# Nanobody variants against a Psychrosphaera DUF3630 family protein

A helical aspartate marks this site on the target, a DUF3630 family protein from Psychrosphaera: the starting nanobody's CDR2 hydrogen-bonds to its backbone and pairs with its charge. All structures and binding effects here are computed, and none is measured.

Target: MLIKRKTKLVAKFTYSLEKADETNITHISISPEPDWDDFSEFAAQFIGDIGAEVRADDYGMDRHQVDYELNGERYLLHYEHYSQSVWTEPQ

Starting nanobody: EVQLVESGGGLVQPGGSLTLSCAASGFTFPIPFMAWYRQAPGKKRELVAFITIAGRANYMDSVKGRFTISRDNAKNSVYLQMNSLRAEDTAVYYCAALGLSGPDDSWGQGTLVTVSS

The two are predicted to dock like this:
């Protein structure tokens, strides 16, 4: 008998939100750190986790931005490749 | 008006268990992140656990395996089951409805948990 017991969903990324008291910018600390090739996987996980909807997905040479809507409000999720920084902010 | 009300705190012996509850009202939609924070005397407030609307939970390392966060999206309620409690878990525990930015966060008034032999 194969016993498979999953009491929680296993996701590729774990993350924490790092907010300052006086800013609308929230940095996201992610493990493992996403790179250019897999940031889109993190973005999909994050947006799904919070029940948001993607509105646009913009990328350049060193940056990736996901425009999303959550509960009627618009936000950007940012990735910057050289610093490997991820953050989100309202529009 | 938005309100978060914690309950379930108290005095418990080491190794014991408590369940914290938090009822959130005044929100017109399910809250994307609900969380428990704690603050011990003389220390900074720290995140204990958060749970997303999708039910994905994240924990600080020192509570993994002992604490379980859960939520009821229809009620905007969040719970913290605390097992194998230690003296170091003594703190005021705060419920939070986390926005995507700091100014959007909403906080409860806290419930005291004391772990003492």
């Amino acid at each position: 008998m194969l016993i498979k017991r999953k009491t929680k969903l296993v996701a590729k990324f774990t993350y924490s939100l790092e907010k300052a008291d006086e800013t609308n910018i929230t940095h996201i600390s992610i493990s493992p750190e996403p790179d250019w090739d897999d940031f889109s996987e993190f973005a999909a996980q994050f947006i799904g986790d919070i029940g948001a909807e993607v509105r646009a997905d913009d990328y350049g040479m060193d940056r990736h931005q996901v425009d999303y809507e959550l509960n009627g409000e618009r936000y950007l999720l940012h990735y910057e490749h050289y610093s490997q920084s991820v953050w989100t902010e309202p529009q | 008006e938005v309100q978060l009300v914690e309950s379930g705190g108290g005095l418990v012996q080491p190794g014991g268990s408590l369940t914290l509850s938090c009822a959130a009202s005044g929100f017109t939609f399910p809250i994307p992140f609900m969380a428990w924070y704690r603050q011990a005397p003389g220390k900074k407030r720290e995140l204990v656990a958060f749970i997303t609307i999708a039910g994905r939970a994240n924990y600080m390392d020192s509570v993994k395996g002992r604490f379980t966060i859960s939520r009821d999206n229809a009620k905007n309620s969040v719970y913290l089951q605390m097992n194998s409690l230690r003296a170091e878990d003594t703190a005021v525990y705060y419920c939070a409805a986390l926005g995507l930015s700091g100014p959007d966060d909403s906080w409860g008034q806290g419930t005291l948990v004391t772990v003492s032999s």

Numbering is sequential along each chain and follows no antibody scheme. Target residues are labelled as such, so the aspartate is target Asp49; all others are the nanobody's. Each round alters the best design so far, the incumbent.

1. Phe29His/Ala54Gly changes a CDR1 ring resting on target Asn71 and a CDR2 alanine against target Asp49. Swapped into the incumbent, the pair leaves predicted binding about the same and is not kept. His29 adds a hydrogen bond to target Asn71, while Gly54 keeps the backbone bond to target Asp49 but loses the packing. The effects may cancel, or both may be small.

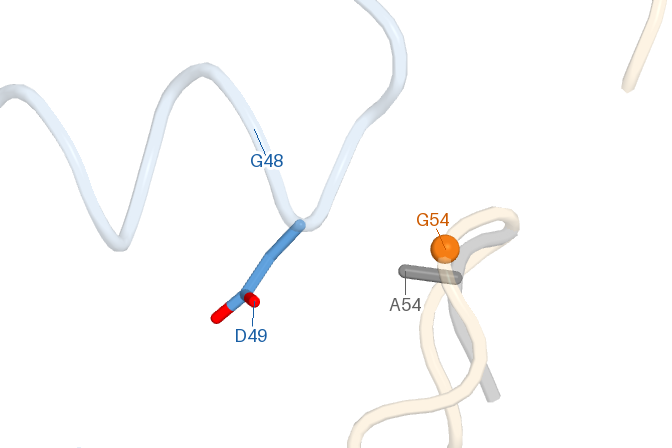
Ala54Gly beside target Gly48 and Asp49, with the old side chain gray, the new residue orange and target residues blue. The close-ups each come from a single predicted structure, whose polar contacts are dashed; only those that persist from model to model count as bonds in the text.

2. Pro32Gly/Asp105Arg replaces a CDR1 proline lying on target Ile50 and Leu70 and a CDR3 aspartate salt-bridged to target Lys19. If these changes were made, binding would probably be severely compromised, so the incumbent stays. No reliable binding arrangement emerges. Glycine may loosen the loop, and arginine would face a like charge.

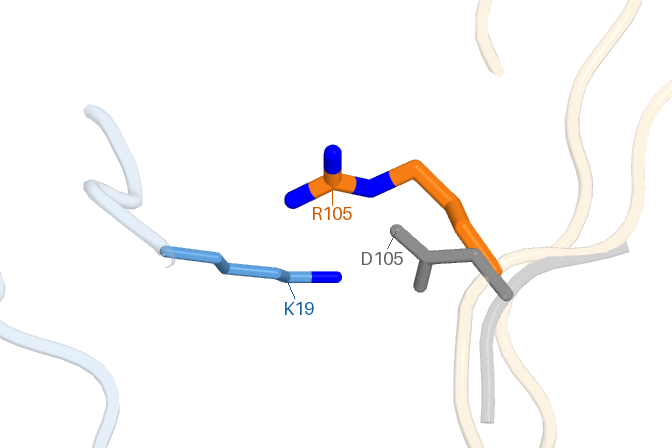
Asp105Arg near target Lys19, overlaid on the incumbent's pose.

3. Gly99Asn/Leu100Asp alters CDR3, where the two backbones bond to target Lys19 and Thr26 respectively, and Leu100 nestles among target Ile50, Tyr68, Leu70 and Tyr75. The computed verdict is greatly reduced binding. The variant cannot be placed with confidence and is dropped. Burying a carboxylate in that hydrophobic patch is a plausible cause, though Asn99 may contribute.

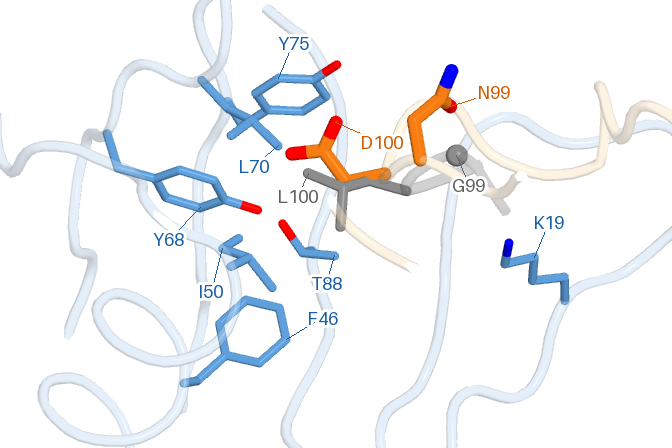
Gly99Asn/Leu100Asp on the incumbent's pose, with target Lys19, Ile50, Tyr68, Leu70 and Tyr75.

4. Phe50Ile/Gly99Phe changes a CDR2 ring touching target Tyr15 and the glycine bonded to target Lys19. The mutant's predicted binding is diminished, and the incumbent stands. Phe99 keeps the backbone bond, but Ile50 finds no lasting partner. The nanobody shifts, drawing Pro32 off target Leu70 and Leu100 off target Tyr68 and Leu70; this lost packing may explain the decline.

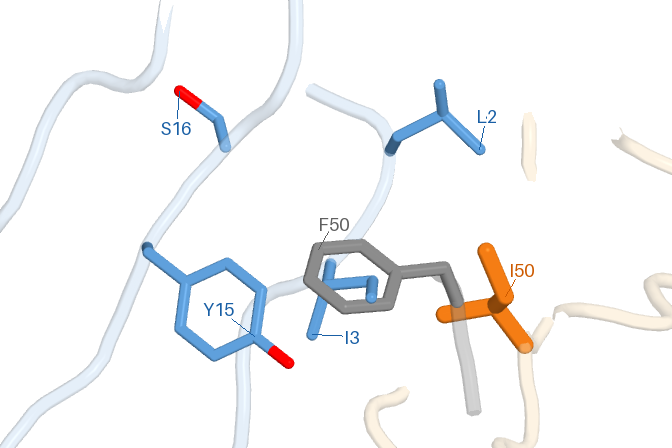
Phe50Ile with target Tyr15 and Ser16.

5. Thr52Arg/Gly102Glu replaces a CDR2 threonine bonded to the backbone of target Asp49 and a CDR3 glycine grazing target Lys19, Ala20, Thr23 and Thr26. Put into the incumbent, the pair sharply impairs predicted binding and is discarded. Its placement is uncertain. Arginine may be too long for the threonine's niche, or CDR3 may need glycine's flexibility.

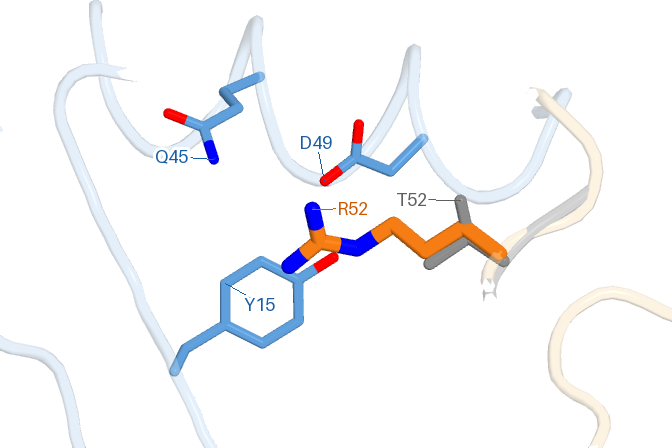
Thr52Arg on the incumbent's pose, near target Tyr15, Gln45 and Asp49.

6. Ile53Leu/Arg56Gln alters CDR2. Ile53 touches target Ile50 and shares a backbone bond with target Asp49, while Arg56 salt-bridges that aspartate and lies along target Ala11 and Gln45. With these changes, binding would probably be much improved, and the variant becomes the incumbent. Leu53 keeps its predecessor's contacts, Gln56 simply rests on target Asp49, and Leu100 leaves target Ile50. The contacts do not explain the gain; perhaps desolvating arginine costs more than its salt bridge repays.

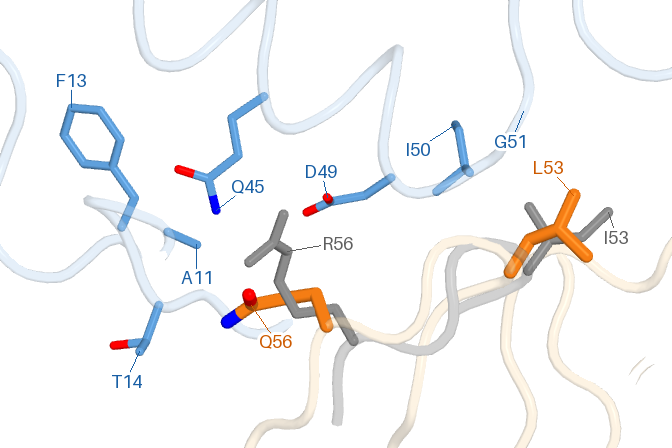
Ile53Leu/Arg56Gln with target Ala11, Gln45, Asp49 and Ile50.

7. Ala54Ser/Asn58Gly changes the alanine against target Asp49 and a CDR2 asparagine bonded to the backbone of target Tyr15. The predicted verdict is far weaker binding, so neither is kept. No trustworthy complex results. Glycine cannot supply a side-chain hydrogen bond, and serine's hydroxyl may fit poorly against the helix.

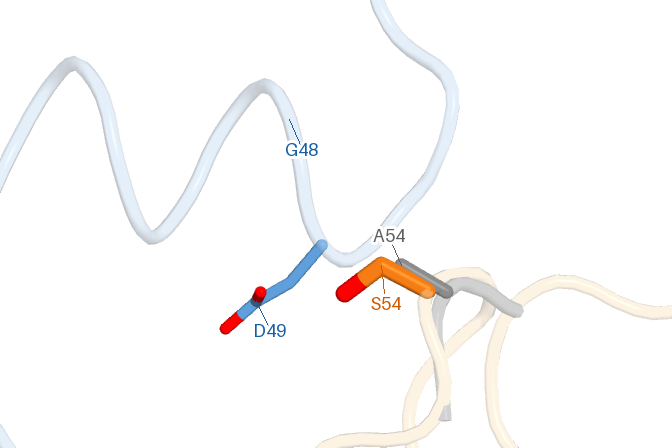
Ala54Ser on the incumbent's pose, beside target Gly48 and Asp49.

8. Phe29His/Gln56Phe replaces residues resting on target Asn71 and Asp49 respectively. The mutant's predicted binding is enhanced, and both changes carry forward. His29 hydrogen-bonds to target Asn71, and Phe56 spreads across target Ala11, Thr14, Tyr15 and Asp49. A flat ring seems suited to spanning strand and helix, although its share cannot be separated from the histidine's.

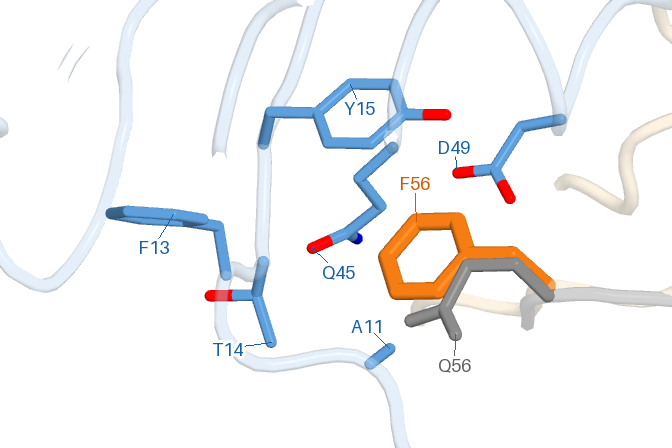
Gln56Phe with target Ala11, Thr14, Tyr15 and Asp49.

9. Leu53Asp/Phe56Tyr changes that spanning ring and the leucine on target Ile50. Swapped into the incumbent, the pair impairs modelled binding and is set aside. The nanobody moves: Asp53 trades its backbone bond with target Asp49 for one with target Asn71, and Tyr56 lies on target Asp49, Ile50 and Gly51. A new negative charge near the target's aspartate may drive the shift.

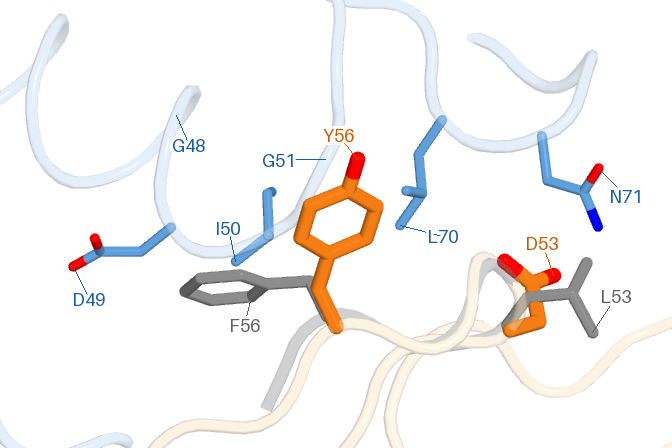
Leu53Asp/Phe56Tyr with target Asp49, Ile50, Gly51 and Asn71, the old binder overlaid on the new pose.

10. Phe56Tyr/Leu98Glu alters the same ring between target Tyr15 and Asp49, plus a CDR3 leucine that only brushes target Lys19. If these changes were made, binding would probably be improved, making this the incumbent. Tyr56 covers target Thr14, Tyr15 and Asp49 and bonds to the backbone of target Tyr15. Thr52 gains target Ile50, while Leu100 loses its bond to target Thr26. The hydroxyl may help, as may Glu98's charge, though Glu98 scarcely reaches the lysine.

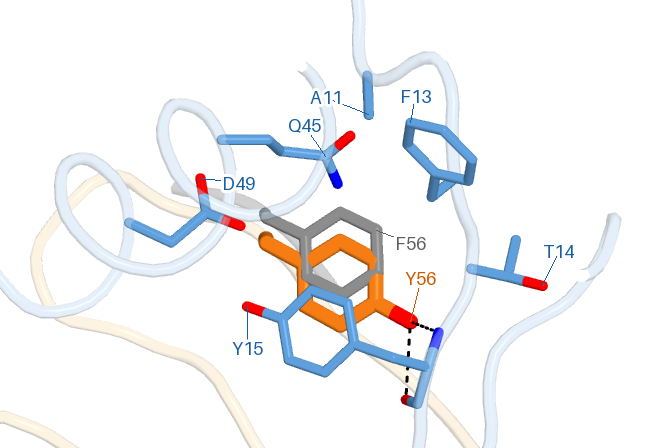
Phe56Tyr with target Thr14, Tyr15 and Asp49.

11. Phe50Trp/Gly99His replaces the ring now covering target Tyr15, Ser16 and Leu17 and the glycine bonded to target Lys19. The mutant's computed binding is diminished, and the incumbent holds. Trp50 misses target Ser16, and His99 loses the backbone bond. Extra bulk at either position may prevent a close approach to the strand.

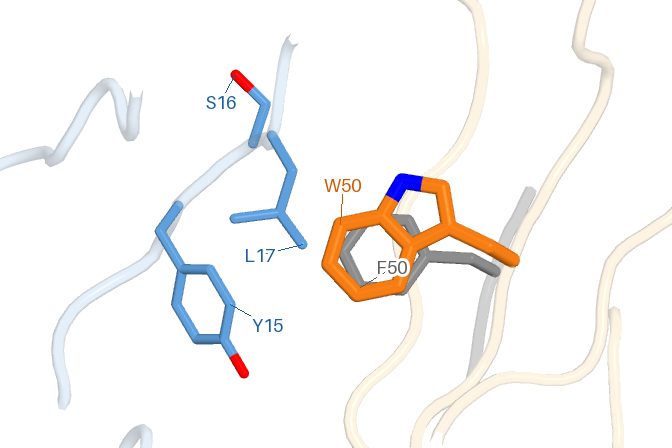
Phe50Trp against target Tyr15, Ser16 and Leu17.

12. Phe33Tyr/Asn58His changes a CDR1 ring on target Leu17 and Ile50 and the asparagine bonded to target Tyr15. The modelled verdict is greatly reduced binding, and the pair is dropped. His58 keeps the bond and adds target Ser16, and Leu100 regains target Thr26, but Tyr33 loses target Ile50. A hydroxyl may be unwelcome in that nonpolar spot, though His58 could share the blame.

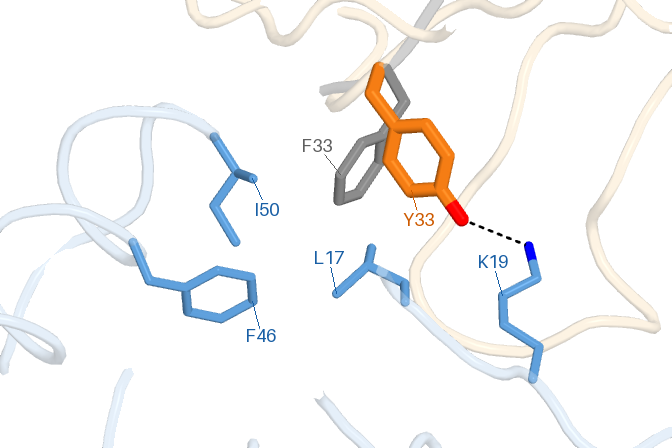
Phe33Tyr among target Leu17, Lys19, Phe46 and Ile50.

13. Asn58Tyr/Glu98Asp replaces the same asparagine and shortens the glutamate skimming target Lys19. Introduced into the incumbent, the pair weakens predicted binding and is not kept. Tyr58 lies on target Tyr15 and Ser16 without the hydrogen bond, while Asp98 salt-bridges target Lys19. The lost bond may be worth more than the new ion pair.

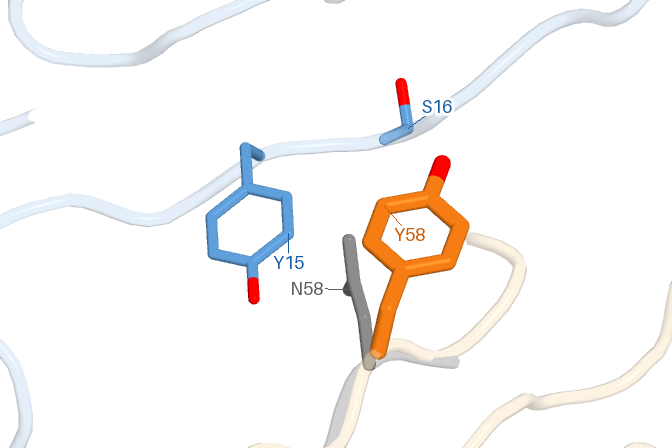
Asn58Tyr beside target Tyr15 and Ser16.

14. Leu53Arg/Tyr56Arg changes the leucine on target Ile50 and the tyrosine spanning target Thr14, Tyr15 and Asp49. With both made, binding would probably be badly compromised, so the incumbent remains. Arg53 keeps the leucine's contacts and Arg56 salt-bridges target Asp49, but positions 56 and 58 both stop bonding to target Tyr15. Releasing that strand seems to outweigh contacts regained by Pro32 and Leu100.

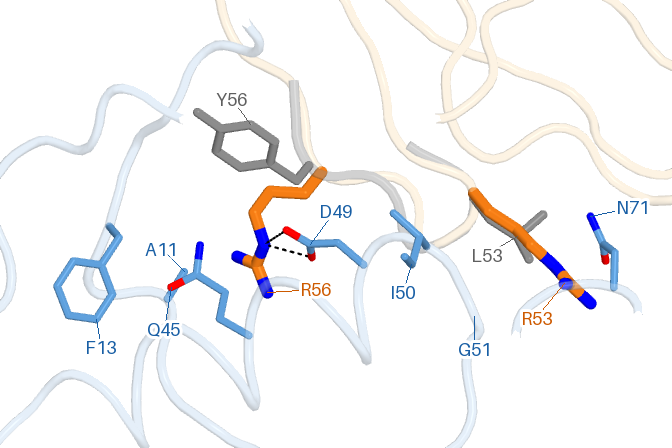
Leu53Arg/Tyr56Arg with target Ala11, Asp49 and Ile50.

15. Ala54Lys/Leu100Glu replaces the alanine on target Asp49 and the leucine against target Tyr68, Leu70 and Tyr75. The predicted verdict is much reduced binding. The variant has no dependable fit and is rejected. As in round 3, an acid would enter a hydrophobic patch, and lysine may also crowd the helix.

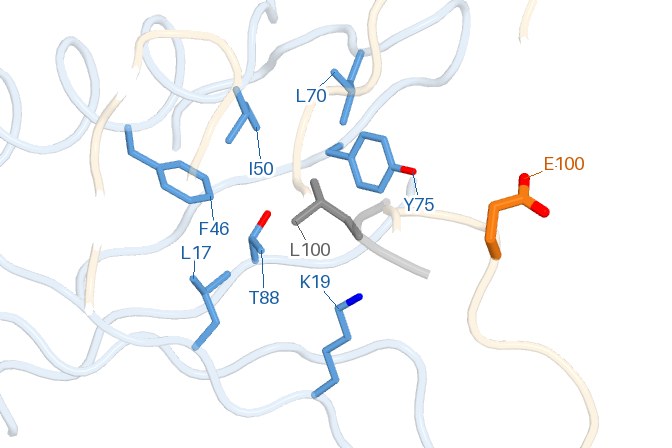
Leu100Glu on the incumbent's pose, among target Phe46, Ile50, Leu70 and Tyr75.

16. Phe50Glu/Asp105Glu changes the ring on target Tyr15, Ser16 and Leu17 and the aspartate paired with target Lys19. The mutant's expected binding is diminished, leaving the incumbent in place. Neither glutamate holds a consistent contact, although Leu100 regains target Thr26. Lost ring packing probably matters, and the salt bridge appears to depend on length as well as charge.

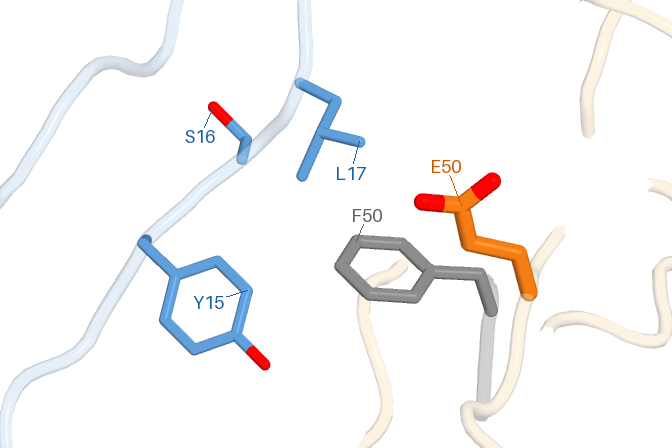
Phe50Glu with target Tyr15, Ser16 and Leu17.

17. His29Gln/Gly99Trp replaces residues hydrogen-bonded to target Asn71 and Lys19 respectively. Swapped into the incumbent, the pair strongly impairs predicted binding and is discarded. Gln29 touches target Asn71 without bonding, Trp99 keeps its backbone bond, and Ser101 meets target Pro90. These modest differences hardly explain so large a drop; tryptophan may strain the loop.

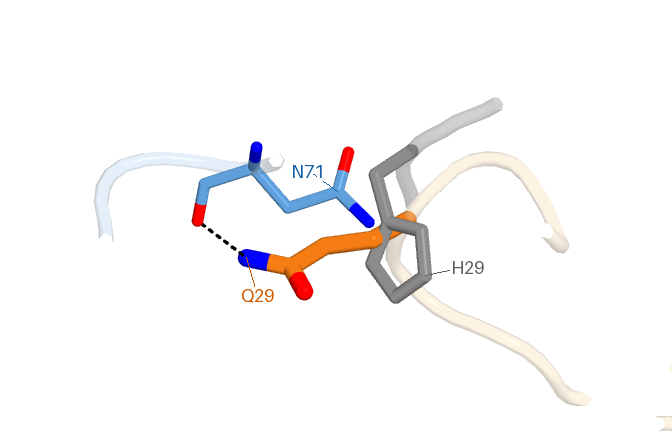
His29Gln beside target Asn71.

18. His29Phe/Tyr56Arg puts the starting residues in place of side chains bonded to target Asn71 and Tyr15. If this were done, binding would probably be far poorer, so the incumbent stays. Phe29 still touches target Asn71, Arg56 salt-bridges target Asp49, and Pro32 and Leu100 regain target Ile50. These contacts apparently cannot make up for the missing hydrogen bonds and tyrosine packing.

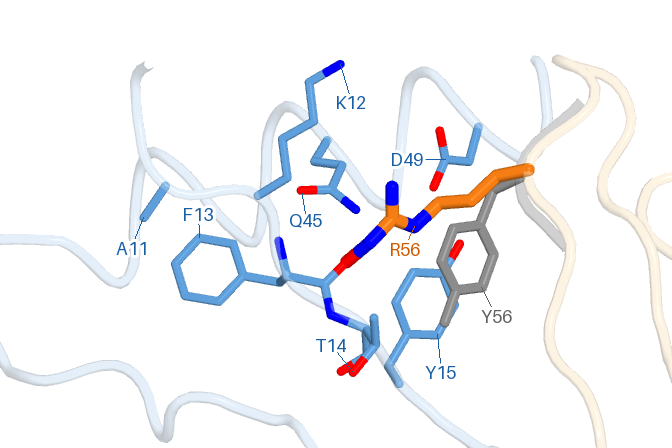
Tyr56Arg with target Thr14, Tyr15, Gln45 and Asp49.

The best design overall comes from round 10. It carries Phe29His/Ile53Leu/Arg56Tyr/Leu98Glu, has a confidently modelled interface and is predicted to bind far better than the start.

Final nanobody: EVQLVESGGGLVQPGGSLTLSCAASGFTHPIPFMAWYRQAPGKKRELVAFITLAGYANYMDSVKGRFTISRDNAKNSVYLQMNSLRAEDTAVYYCAAEGLSGPDDSWGQGTLVTVSS

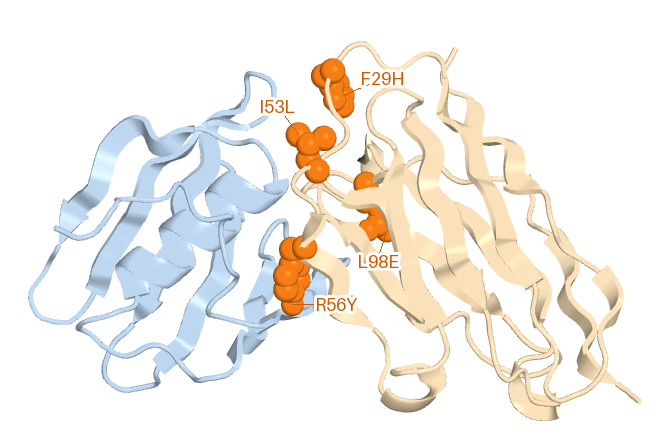
The final complex, with the target pale blue, the nanobody pale orange and side chains that differ from the start as orange spheres.

The predictions favor a binder whose CDR2 holds both helix and strand. Thr52, Leu53 and Ala54 bond to the backbone of target Asp49, Tyr56 and Asn58 bond to that of target Tyr15, and Phe50 lays an aromatic ring along the strand. Nonpolar side chains are favored at Phe33, on target Leu17 and Ile50, and at Pro32 and Leu100, around target Leu70. His29 offers target Asn71 a hydrogen-bonding ring, while target Lys19 takes the backbone of a small Gly99 and the short acid Asp105, with Glu98 nearby.

Because changes come in pairs, each single-position preference is an inference. With that limit, the predictions disfavor acids at 50 or 100, charge at 53, bulk at 52 or 99, a hydroxyl on ring 33, and arginine at 56 despite its salt bridge. They favor keeping hydrophobic packing and hydrogen bonds to the target's backbone over trading them for new ion pairs.